In the patch of target that this nanobody covers, one residue stands out: a lone aspartate, the only acidic side chain in the site. The target is a condensation domain-containing protein from Mycolicibacterium mucogenicum, and the sequence may be one domain of it.

Target sequence: MADHRAEAATQSLIRRLDLSEEVYASFGSFVGYCVRTAGRIDVAAMTRALAQLRSCYPVLATRIVPLGNGRHAMTAERDDADPTYVTVTSGRGSPPVRGLTMRQQDQVCAVHIAEGEGETTVAFFTHHSVADGQHSLVLLTQLWSMYTDIVAGRPSPAVAPHPYPESAEALLLARGYLDADRAH

Starting nanobody, the first template: QVQLVESGGGSVQPGGSLRLSCVVSGYTSNINRMGWFRQVPGKGLEWVSGIFRFGGFTYYADSVKGRFTISQDNAKNTVYLQMNSLKPEDTAMYYCAAEEMDLSRPGEYDYWGKGTQVTVSS

Structure prediction before any mutation:
């Protein structure tokens, strides 16, 4: 039987991480944004909205896994419906990141809903290798739009999924801003 | 401060085609997505189609899927609705709408055009 690590990387490998991404993978870095809103969030609708967003951006359904040589790879989801994408806590609480456990080998995005007295906090997290801070803000606004459509009973987008993004290094190389020798 | 101007409406026979345009002007950098709505007199607004400015994802009401195509030209700040295989029930006033990017609350369509009439009749 093939090496478990090698078999997983071969069967579900999207690409290996480049240098800038390895920095974030070494620390397991996530970017988080919190929005406070009056009233309650429809958890089922948010779950559907995040699933829709991940369908539009397949990179949000990936995982960052070690390759066994100190490097990492981006791999496709290994699993199906996973209720850990949207989590809920109730009552008086500190910032919503407390009590969350996320591992980059399990997921690269999540929503946490913290229900308080008359106010709900929605926190959106993305792994820094799949979205920087500006991209995460755009994703959050699209998530809100999809949520609102679902609550209003409007149809979901027809998915023509975007390709997996290249690394910053690969993009600059393809556009002529970097020499292949400098990528090392 | 955002203005939307629709054009391209008119009268066609069943099975015909029309292309609607919506030109967006003003402070367009904060627009998250565009949508088309329609209204038959005496009835509520019906959502028809939408497109996100980033990513270009499109979506349609079931009643128009396969017949209508939404598209955008961001360089011209213009959104289009190509309407093919038109039916009498597509007769309505068509409105372009824009949703502003606002992280503090769920997305709603903030700006609306005055509409353009589409009439499909024998």
């Amino acid at each position: 039987m093939a090496d478990h690590r090698a078999e997983a990387a071969t069967q579900s490998l999207i690409r290996r991480l480049d240098l800038s991404e390895e920095v974030y993978a070494s620390f397991g870095s996530f970017v988080g944004y919190c929005v406070r809103t009056a009233g309650r969030i429809d958890v089922a609708a948010m779950t559907r909205a995040l699933a829709q967003l991940r369908s539009c951006y397949p990179v949000l359904a990936t995982r960052i896994v070690p390759l066994g040589n100190g490097r990492h790879a981006m791999t496709a989801e290994r699993d199906d419906a996973d209720p850990t994408y949207v989590t809920v806590t109730s009552g008086r609480g500190s910032p919503p990141v407390r009590g969350l456990t996320m591992r980059q080998q399990d997921q690269v995005c999540a929503v946490h809903i913290a229900e308080g007295e008359g106010e709900t906090t929605v926190a959106f997290f993305t792994h820094h290798s799949v979205a920087d801070g500006q991209h995460s803000l755009v994703l959050l606004t699209q998530l809100w739009s999809m949520y609102t459509d679902i609550v209003a009973g409007r149809p979901s987008p027809a998915v023509a999924p975007h390709p997996y993004p290249e690394s910053a290094e690969a993009l600059l190389l393809a556009r002529g801003y970097l020499d292949a020798d400098r990528a090392h | 401060q955002v203005q939307l101007v629709e054009s391209g409406g008119g009268s066609v026979q069943p099975g015909g085609s029309l292309r609607l345009s919506c030109v967006v002007s003003g402070y367009t950098s904060n627009i998250n997505r565009m949508g088309w709505f329609r209204q038959v007199p005496g009835k509520g607004l019906e959502w028809v189609s939408g497109i996100f400015r980033f990513g270009g994802f499109t979506y349609y009401a079931d009643s128009v899927k396969g017949r209508f195509t939404i598209s955008q030209d961001n360089a011209k700040n213009t959104v289009y609705l190509q309407m093919n295989s038109l039916k009498p029930e597509d007769t309505a006033m068509y409105y372009c709408a824009a949703e502003e990017m606002d992280l503090s609350r769920p997305g709603e369509y903030d700006y609306w055009g005055k509409g353009t009439q589409v009439t499909v009749s024998s």

Numbering is sequential along each chain. The aspartate is D149 of the target, and the template's R33, in CDR1, forms a salt bridge with it. Around D149 the target offers helix residues such as L137, V138, T141, Q142, W144 and S145, and loop residues such as Y57, P155, P157 and H162. CDR2 and CDR3 of the binder cover most of these.

Structures and outcomes alike are computed, not measured: what each sequence change does is inferred from how a structure-prediction model judges the interface. Each mutant is compared with the template, the best design so far. Try to answer each question before reading on.

## Mutant 1: R33W, F57V, R105I

In the template, R33 pairs with the target's D149 and rests against S145, with the like-charged R154 nearby. F57, in CDR2, lies against the target's C56, Y57 and H162. R105, in CDR3, only grazes W144. Are these three edits together likely to hurt the interaction with the target?

Prediction: Yes, they likely hurt it, and by a large margin. The template stays. The model settles on no reliable placement, so there are no new contacts to read. Losing the charge that pairs with D149 may contribute, but the edits came together and none can be singled out.

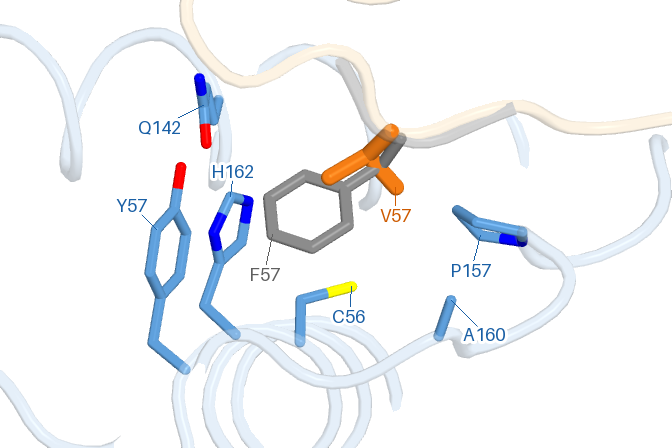
Close-up of F57V laid onto the earlier design's pose, with the old side chain in gray, the new one in orange and target residues, including C56, Y57 and H162, in blue. Each close-up shows one of several predicted models, with close polar atoms joined by dashes; only those that persist from model to model count as bonds in the text.

## Mutant 2: F57T

This edit acts alone on F57, the CDR2 aromatic that sits against the target's C56, Y57 and H162. Is F57T favourable or unfavourable for binding?

Prediction: Unfavourable. The template stays. T57 gains a hydrogen bond to H162 but gives up the contacts with C56 and Y57. Nearby, the binder's F54 loses its contact with the target's Y57, and the binder's Y59 loses its hydrogen bond to D149. A likely reason is size: threonine is much smaller than phenylalanine and covers less of the surface.

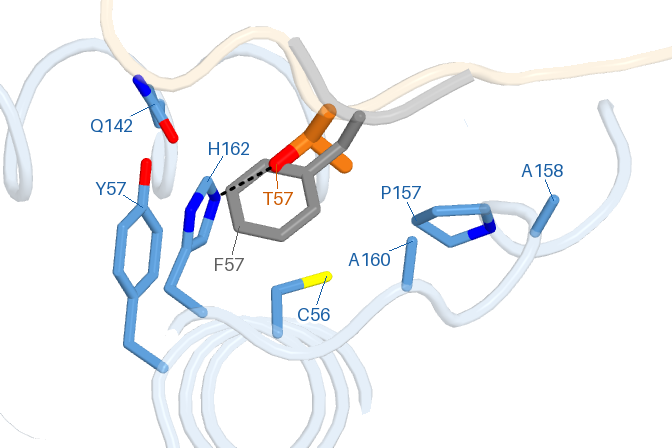
Close-up of F57T, with target residues including C56, Y57 and H162.

## Mutant 3: R33D

R33, in CDR1, holds the salt bridge to D149, touches S145 and sits close to the target's R154. Is R33D deleterious to binding of the target?

Prediction: Yes, deleterious. The template stays. The modelled complex is too uncertain to show what D33 touches. The likely reason is charge: an acid here would face the acidic D149, and like charges repel.

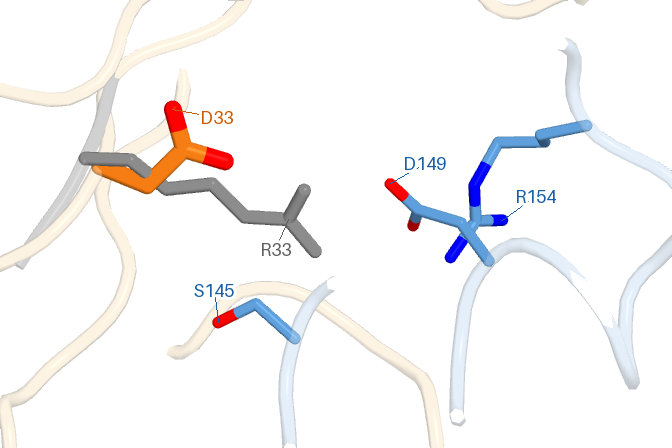
Close-up of R33D laid onto the earlier design's pose, with S145, D149 and R154 of the target.

## Mutant 4: N32W, F52L, F54G

N32, in CDR1, hydrogen-bonds to the target's T141 and S145. In CDR2, F52 lies against Q142, S145 and M146, while F54 touches Y57, H135 and V138 and hydrogen-bonds to Q142 through its own backbone. Is predicted binding preserved, improved or reduced following these edits?

Prediction: Reduced, by a large margin. The template stays. No dependable arrangement emerges, so the new contacts are unknown. Glycine has no side chain to cover the target, which may matter, but the loss belongs to all three edits jointly.

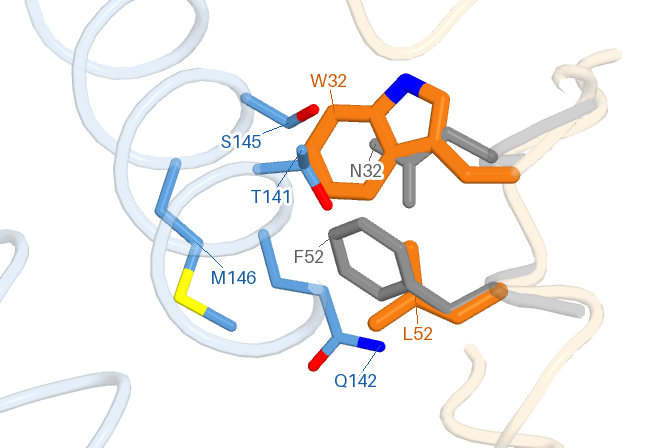
Close-up of N32W and F52L laid onto the earlier design's pose, with T141, Q142, S145 and M146 of the target.

## Mutant 5: N32T, R33S, G107L

N32 hydrogen-bonds to T141 and S145, and R33 pairs with D149. G107, in CDR3, hydrogen-bonds to the target's T148 through its own backbone. Is this trio likely to hurt the interaction with the target?

Prediction: Yes, it likely does, and severely. The template stays. Again the model cannot place the binder with confidence. Serine carries no charge to pair with D149, a plausible part of the problem, though the shares of the three edits cannot be separated.

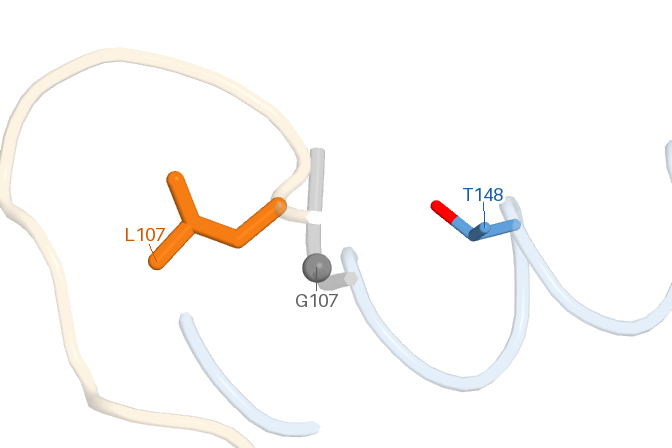
Close-up of G107L laid onto the earlier design's pose, with T148 of the target.

## Mutant 6: F52W

F52, in CDR2, rests against the target's Q142, S145 and M146. State whether F52W is favourable or unfavourable for binding.

Prediction: Unfavourable. The template stays. The contacts of W52 cannot be read, because its modelled position is not trustworthy. Tryptophan is larger than phenylalanine, and the space here may not admit it.

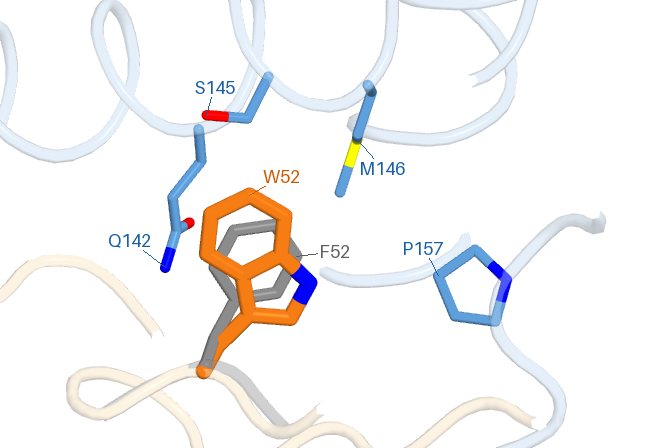
Close-up of F52W, with Q142, S145, M146 and P157 of the target.

## Mutant 7: F54I

F54, in CDR2, touches the target's Y57, H135 and V138, and its backbone hydrogen-bonds to Q142. Is F54I deleterious to binding of the target?

Prediction: No; it is advantageous, and the mutant becomes the new template. I54 keeps its contact with V138 and the backbone hydrogen bond to Q142, but no longer reaches Y57 or H135. Fewer contacts accompany a better result, so the contacts do not explain the gain.

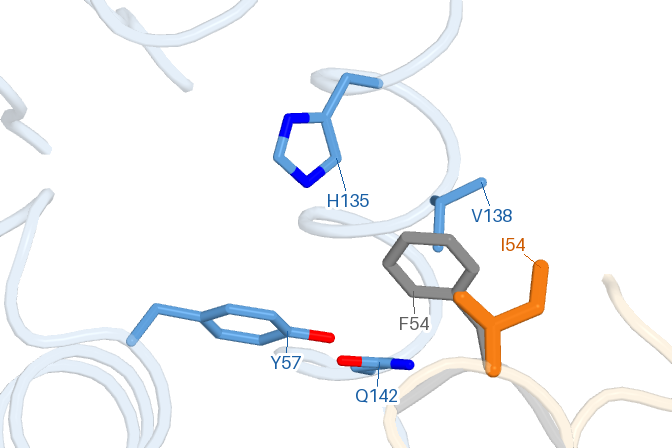
Close-up of F54I, with Y57, H135, V138 and Q142 of the target.

## Mutant 8: R33N

The template now carries I54, and R33 still pairs with D149 and touches S145, near R154. Is predicted binding preserved, improved or reduced following R33N?

Prediction: Reduced, by a large margin. The template stays. Where N33 would sit is unclear. Asparagine is polar but uncharged, so it cannot form the salt bridge with D149, which is the likely reason.

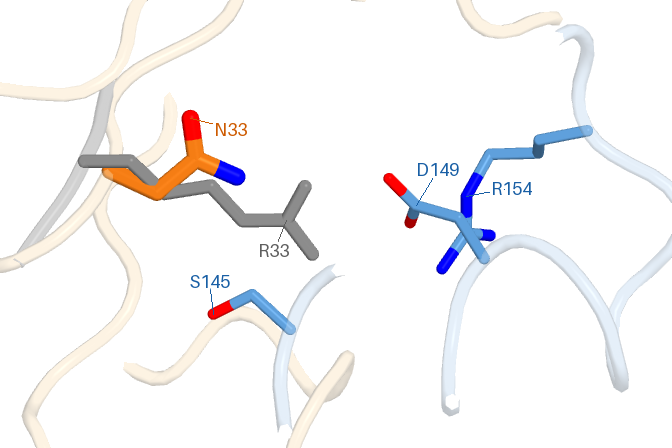
Close-up of R33N laid onto the earlier design's pose, with S145, D149 and R154 of the target.

## Mutant 9: D102G

D102, in CDR3, has no steady contact with the target. Is D102G likely to hurt the interaction?

Prediction: Yes, it likely hurts it. The template stays. The whole pose shifts, and G102 comes only marginally near the target's V35, R36, T37 and W144. The side chains of N32 and R33 gain hydrogen bonds to T141 and S145, while W47 loses P155, F52 loses M146 and the backbone of I54 loses Q142. With gains and losses mixed, the contacts do not settle the reason.

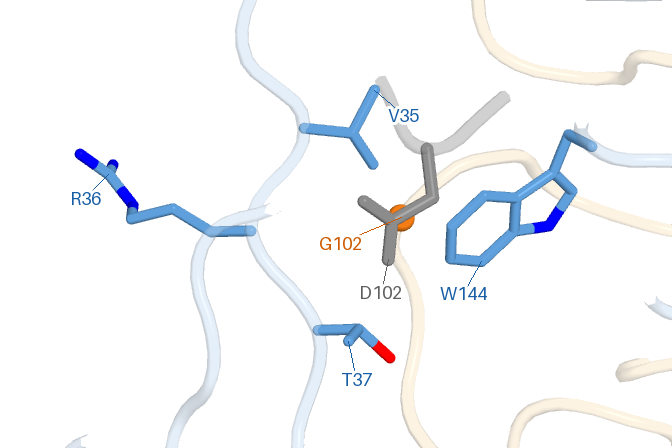
Close-up of D102G with the old binder laid onto the new pose, and V35, R36, T37 and W144 of the target.

## Mutant 10: N32L

N32, in CDR1, hydrogen-bonds to the target's T141 and S145 and also lies against T141. Is N32L favourable or unfavourable for binding?

Prediction: Unfavourable. The template stays. L32 still lies against T141, but both hydrogen bonds are gone. R33 also loses its contact with S145, and L103 its contact with L137. The likely reason is polarity: leucine's side chain cannot hydrogen-bond.

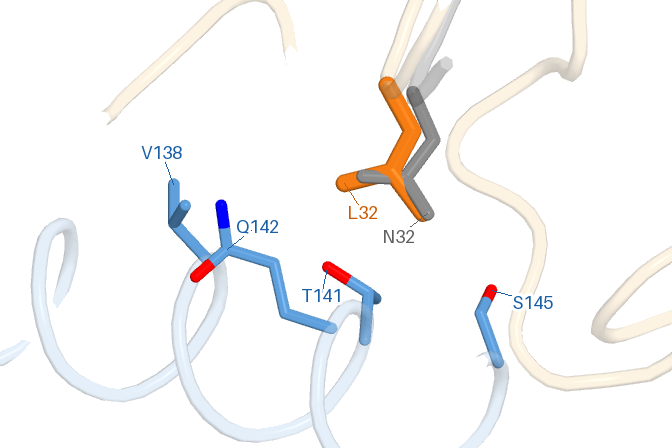
Close-up of N32L, with V138, T141, Q142 and S145 of the target.

## Mutant 11: F57Y

F57, in CDR2, lies against the target's C56, Y57 and H162. Is F57Y deleterious to binding of the target?

Prediction: Yes, deleterious. The template stays. Y57 of the binder keeps only C56, losing the target's Y57 and H162. Tyrosine is still aromatic but adds a polar hydroxyl, which may suit this spot less well.

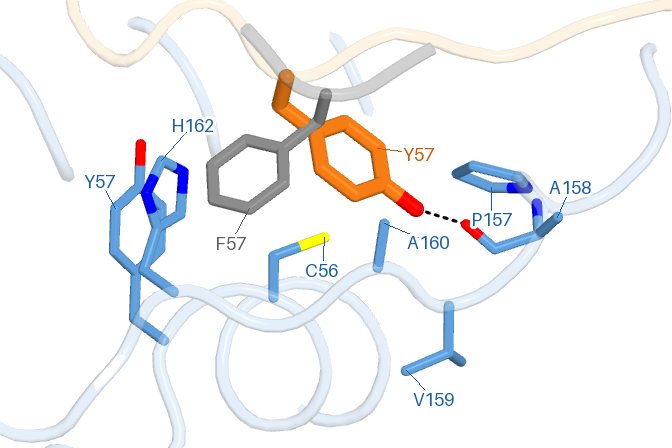
Close-up of F57Y, with target residues including C56, Y57, P157 and H162.

## Mutant 12: N32F

N32 again supplies hydrogen bonds to T141 and S145 and a contact with T141. Is predicted binding preserved, improved or reduced following N32F?

Prediction: Reduced, by a large margin. The template stays. No firm placement is found for F32. Phenylalanine is bulkier than asparagine and cannot replace its side-chain hydrogen bonding, a likely reason for the loss.

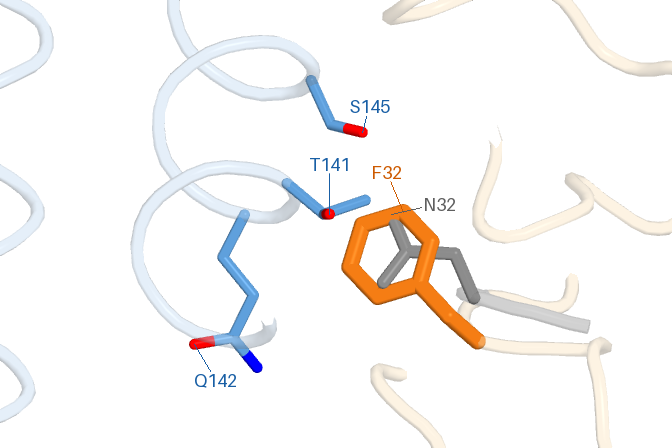
Close-up of N32F, with T141, Q142 and S145 of the target.

## Mutant 13: R53P

R53, in CDR2, has no steady contact with the target. Is R53P likely to hurt the interaction?

Prediction: No, it should actually help, and the mutant becomes the new template. P53 makes no steady contact either, but its neighbours gain some: N32's side chain hydrogen-bonds to the backbone of T141, and F52 and F57 both reach P157. The benefit is probably indirect, through these contacts, though how the edit brings them about is not shown.

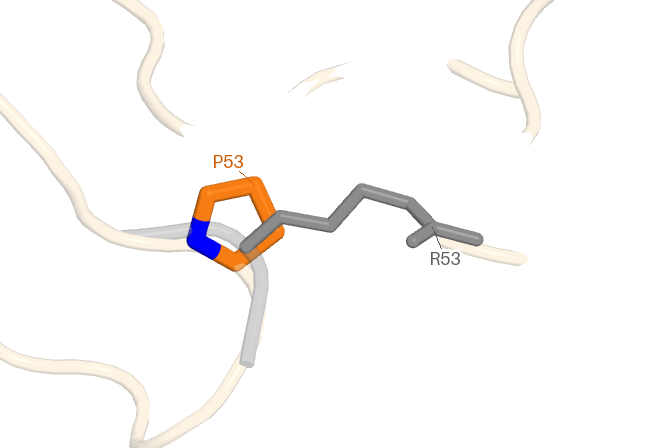
Close-up of R53P, where no target residue is close enough to be drawn.

## Mutant 14: F52Y, L103F, E108Q

F52, in CDR2, lies against the target's Q142, S145, M146 and P157. L103, in CDR3, touches L137, L140 and T141, and its backbone hydrogen-bonds to W144. E108, also in CDR3, has no steady contact. State whether this set of edits is favourable or unfavourable for binding.

Prediction: Favourable, and the mutant becomes the new template. Y52 keeps all four contacts. F103 keeps L137, L140 and the backbone hydrogen bond but drops T141, and Q108 still touches nothing steadily. N32 loses its hydrogen bonds to T141, and Y59 its contact with P155. The contacts do not explain the gain, and the three edits must share it.

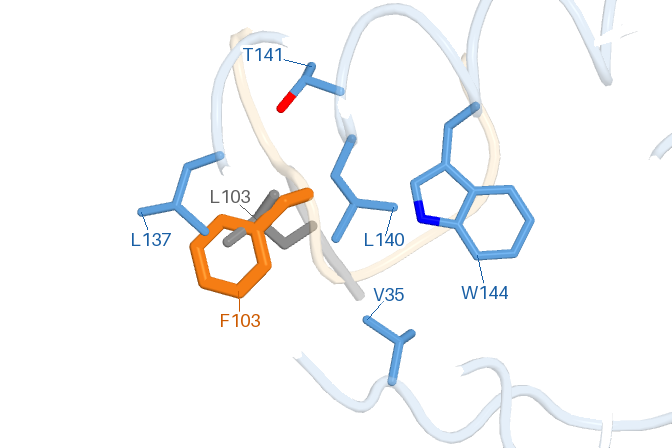
Close-up of L103F, with V35, L137, L140, T141 and W144 of the target.

## Mutant 15: Y59W

Y59, in CDR2, hydrogen-bonds to the target's D149 and lies against D149, S156 and P157. Is Y59W deleterious to binding of the target?

Prediction: Yes, strongly deleterious. The template stays. W59 turns up against the target's Q52, P157 and V159, without the hydrogen bond to D149, and the binder's Y52 and F57 lose P157. Tryptophan's greater size may be what displaces the residue from D149.

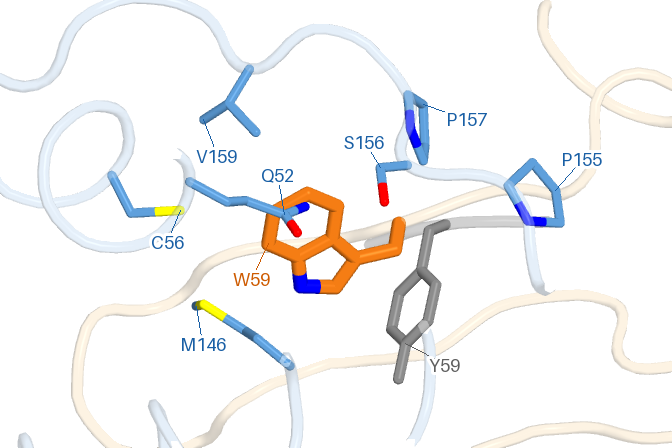
Close-up of Y59W, with target residues including Q52, S156, P157 and V159.

## The best design

The overall best is the template left by mutant 14, carrying F52Y, R53P, F54I, L103F and E108Q. It is predicted to be far better than the start.

Final design: QVQLVESGGGSVQPGGSLRLSCVVSGYTSNINRMGWFRQVPGKGLEWVSGIYPIGGFTYYADSVKGRFTISQDNAKNTVYLQMNSLKPEDTAMYYCAAEEMDFSRPGQYDYWGKGTQVTVSS

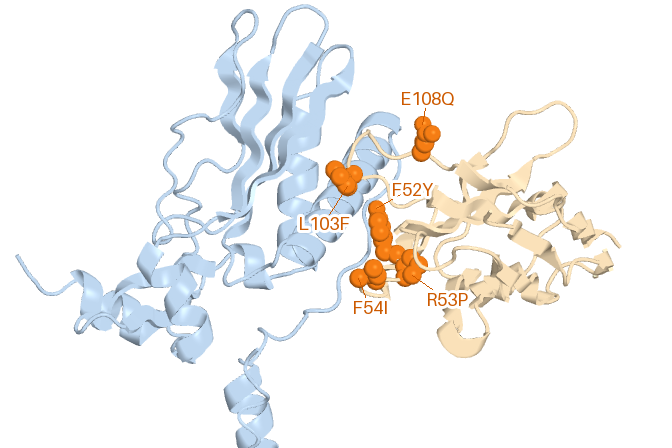
The whole final complex, with the target in pale blue, the binder in pale orange and the side chains that differ from the start as orange spheres.

## What this target wants from a binder

The predictions favor keeping a positive charge at R33 to meet D149. Aspartate and asparagine each fail there alone, and tryptophan and serine fail in groups. They also favor a small polar residue at N32, facing T141 and S145: leucine and phenylalanine fail alone, and tryptophan and threonine in groups, so even a polar substitute is not shown to work.

In CDR2, phenylalanine is preferred at 57, against C56, Y57 and H162; both threonine and tyrosine do worse. Tyrosine is preferred over tryptophan at 59, where it reaches D149. Position 52 appears to want an aromatic no larger than tyrosine, though tyrosine was tried only in company. Isoleucine at 54, near V138, and proline at 53 are each favored on their own evidence.

In CDR3, D102 is better not replaced by glycine, even though it touches nothing steadily. Phenylalanine at 103, against L137 and L140, and glutamine at 108 belong to a favored set, but their separate worth is unknown. So is the separate cost of changing R105 or G107. Above all, the predictions advise against removing the charge that answers D149, trading N32 for a greasy side chain, or forcing tryptophan into CDR2.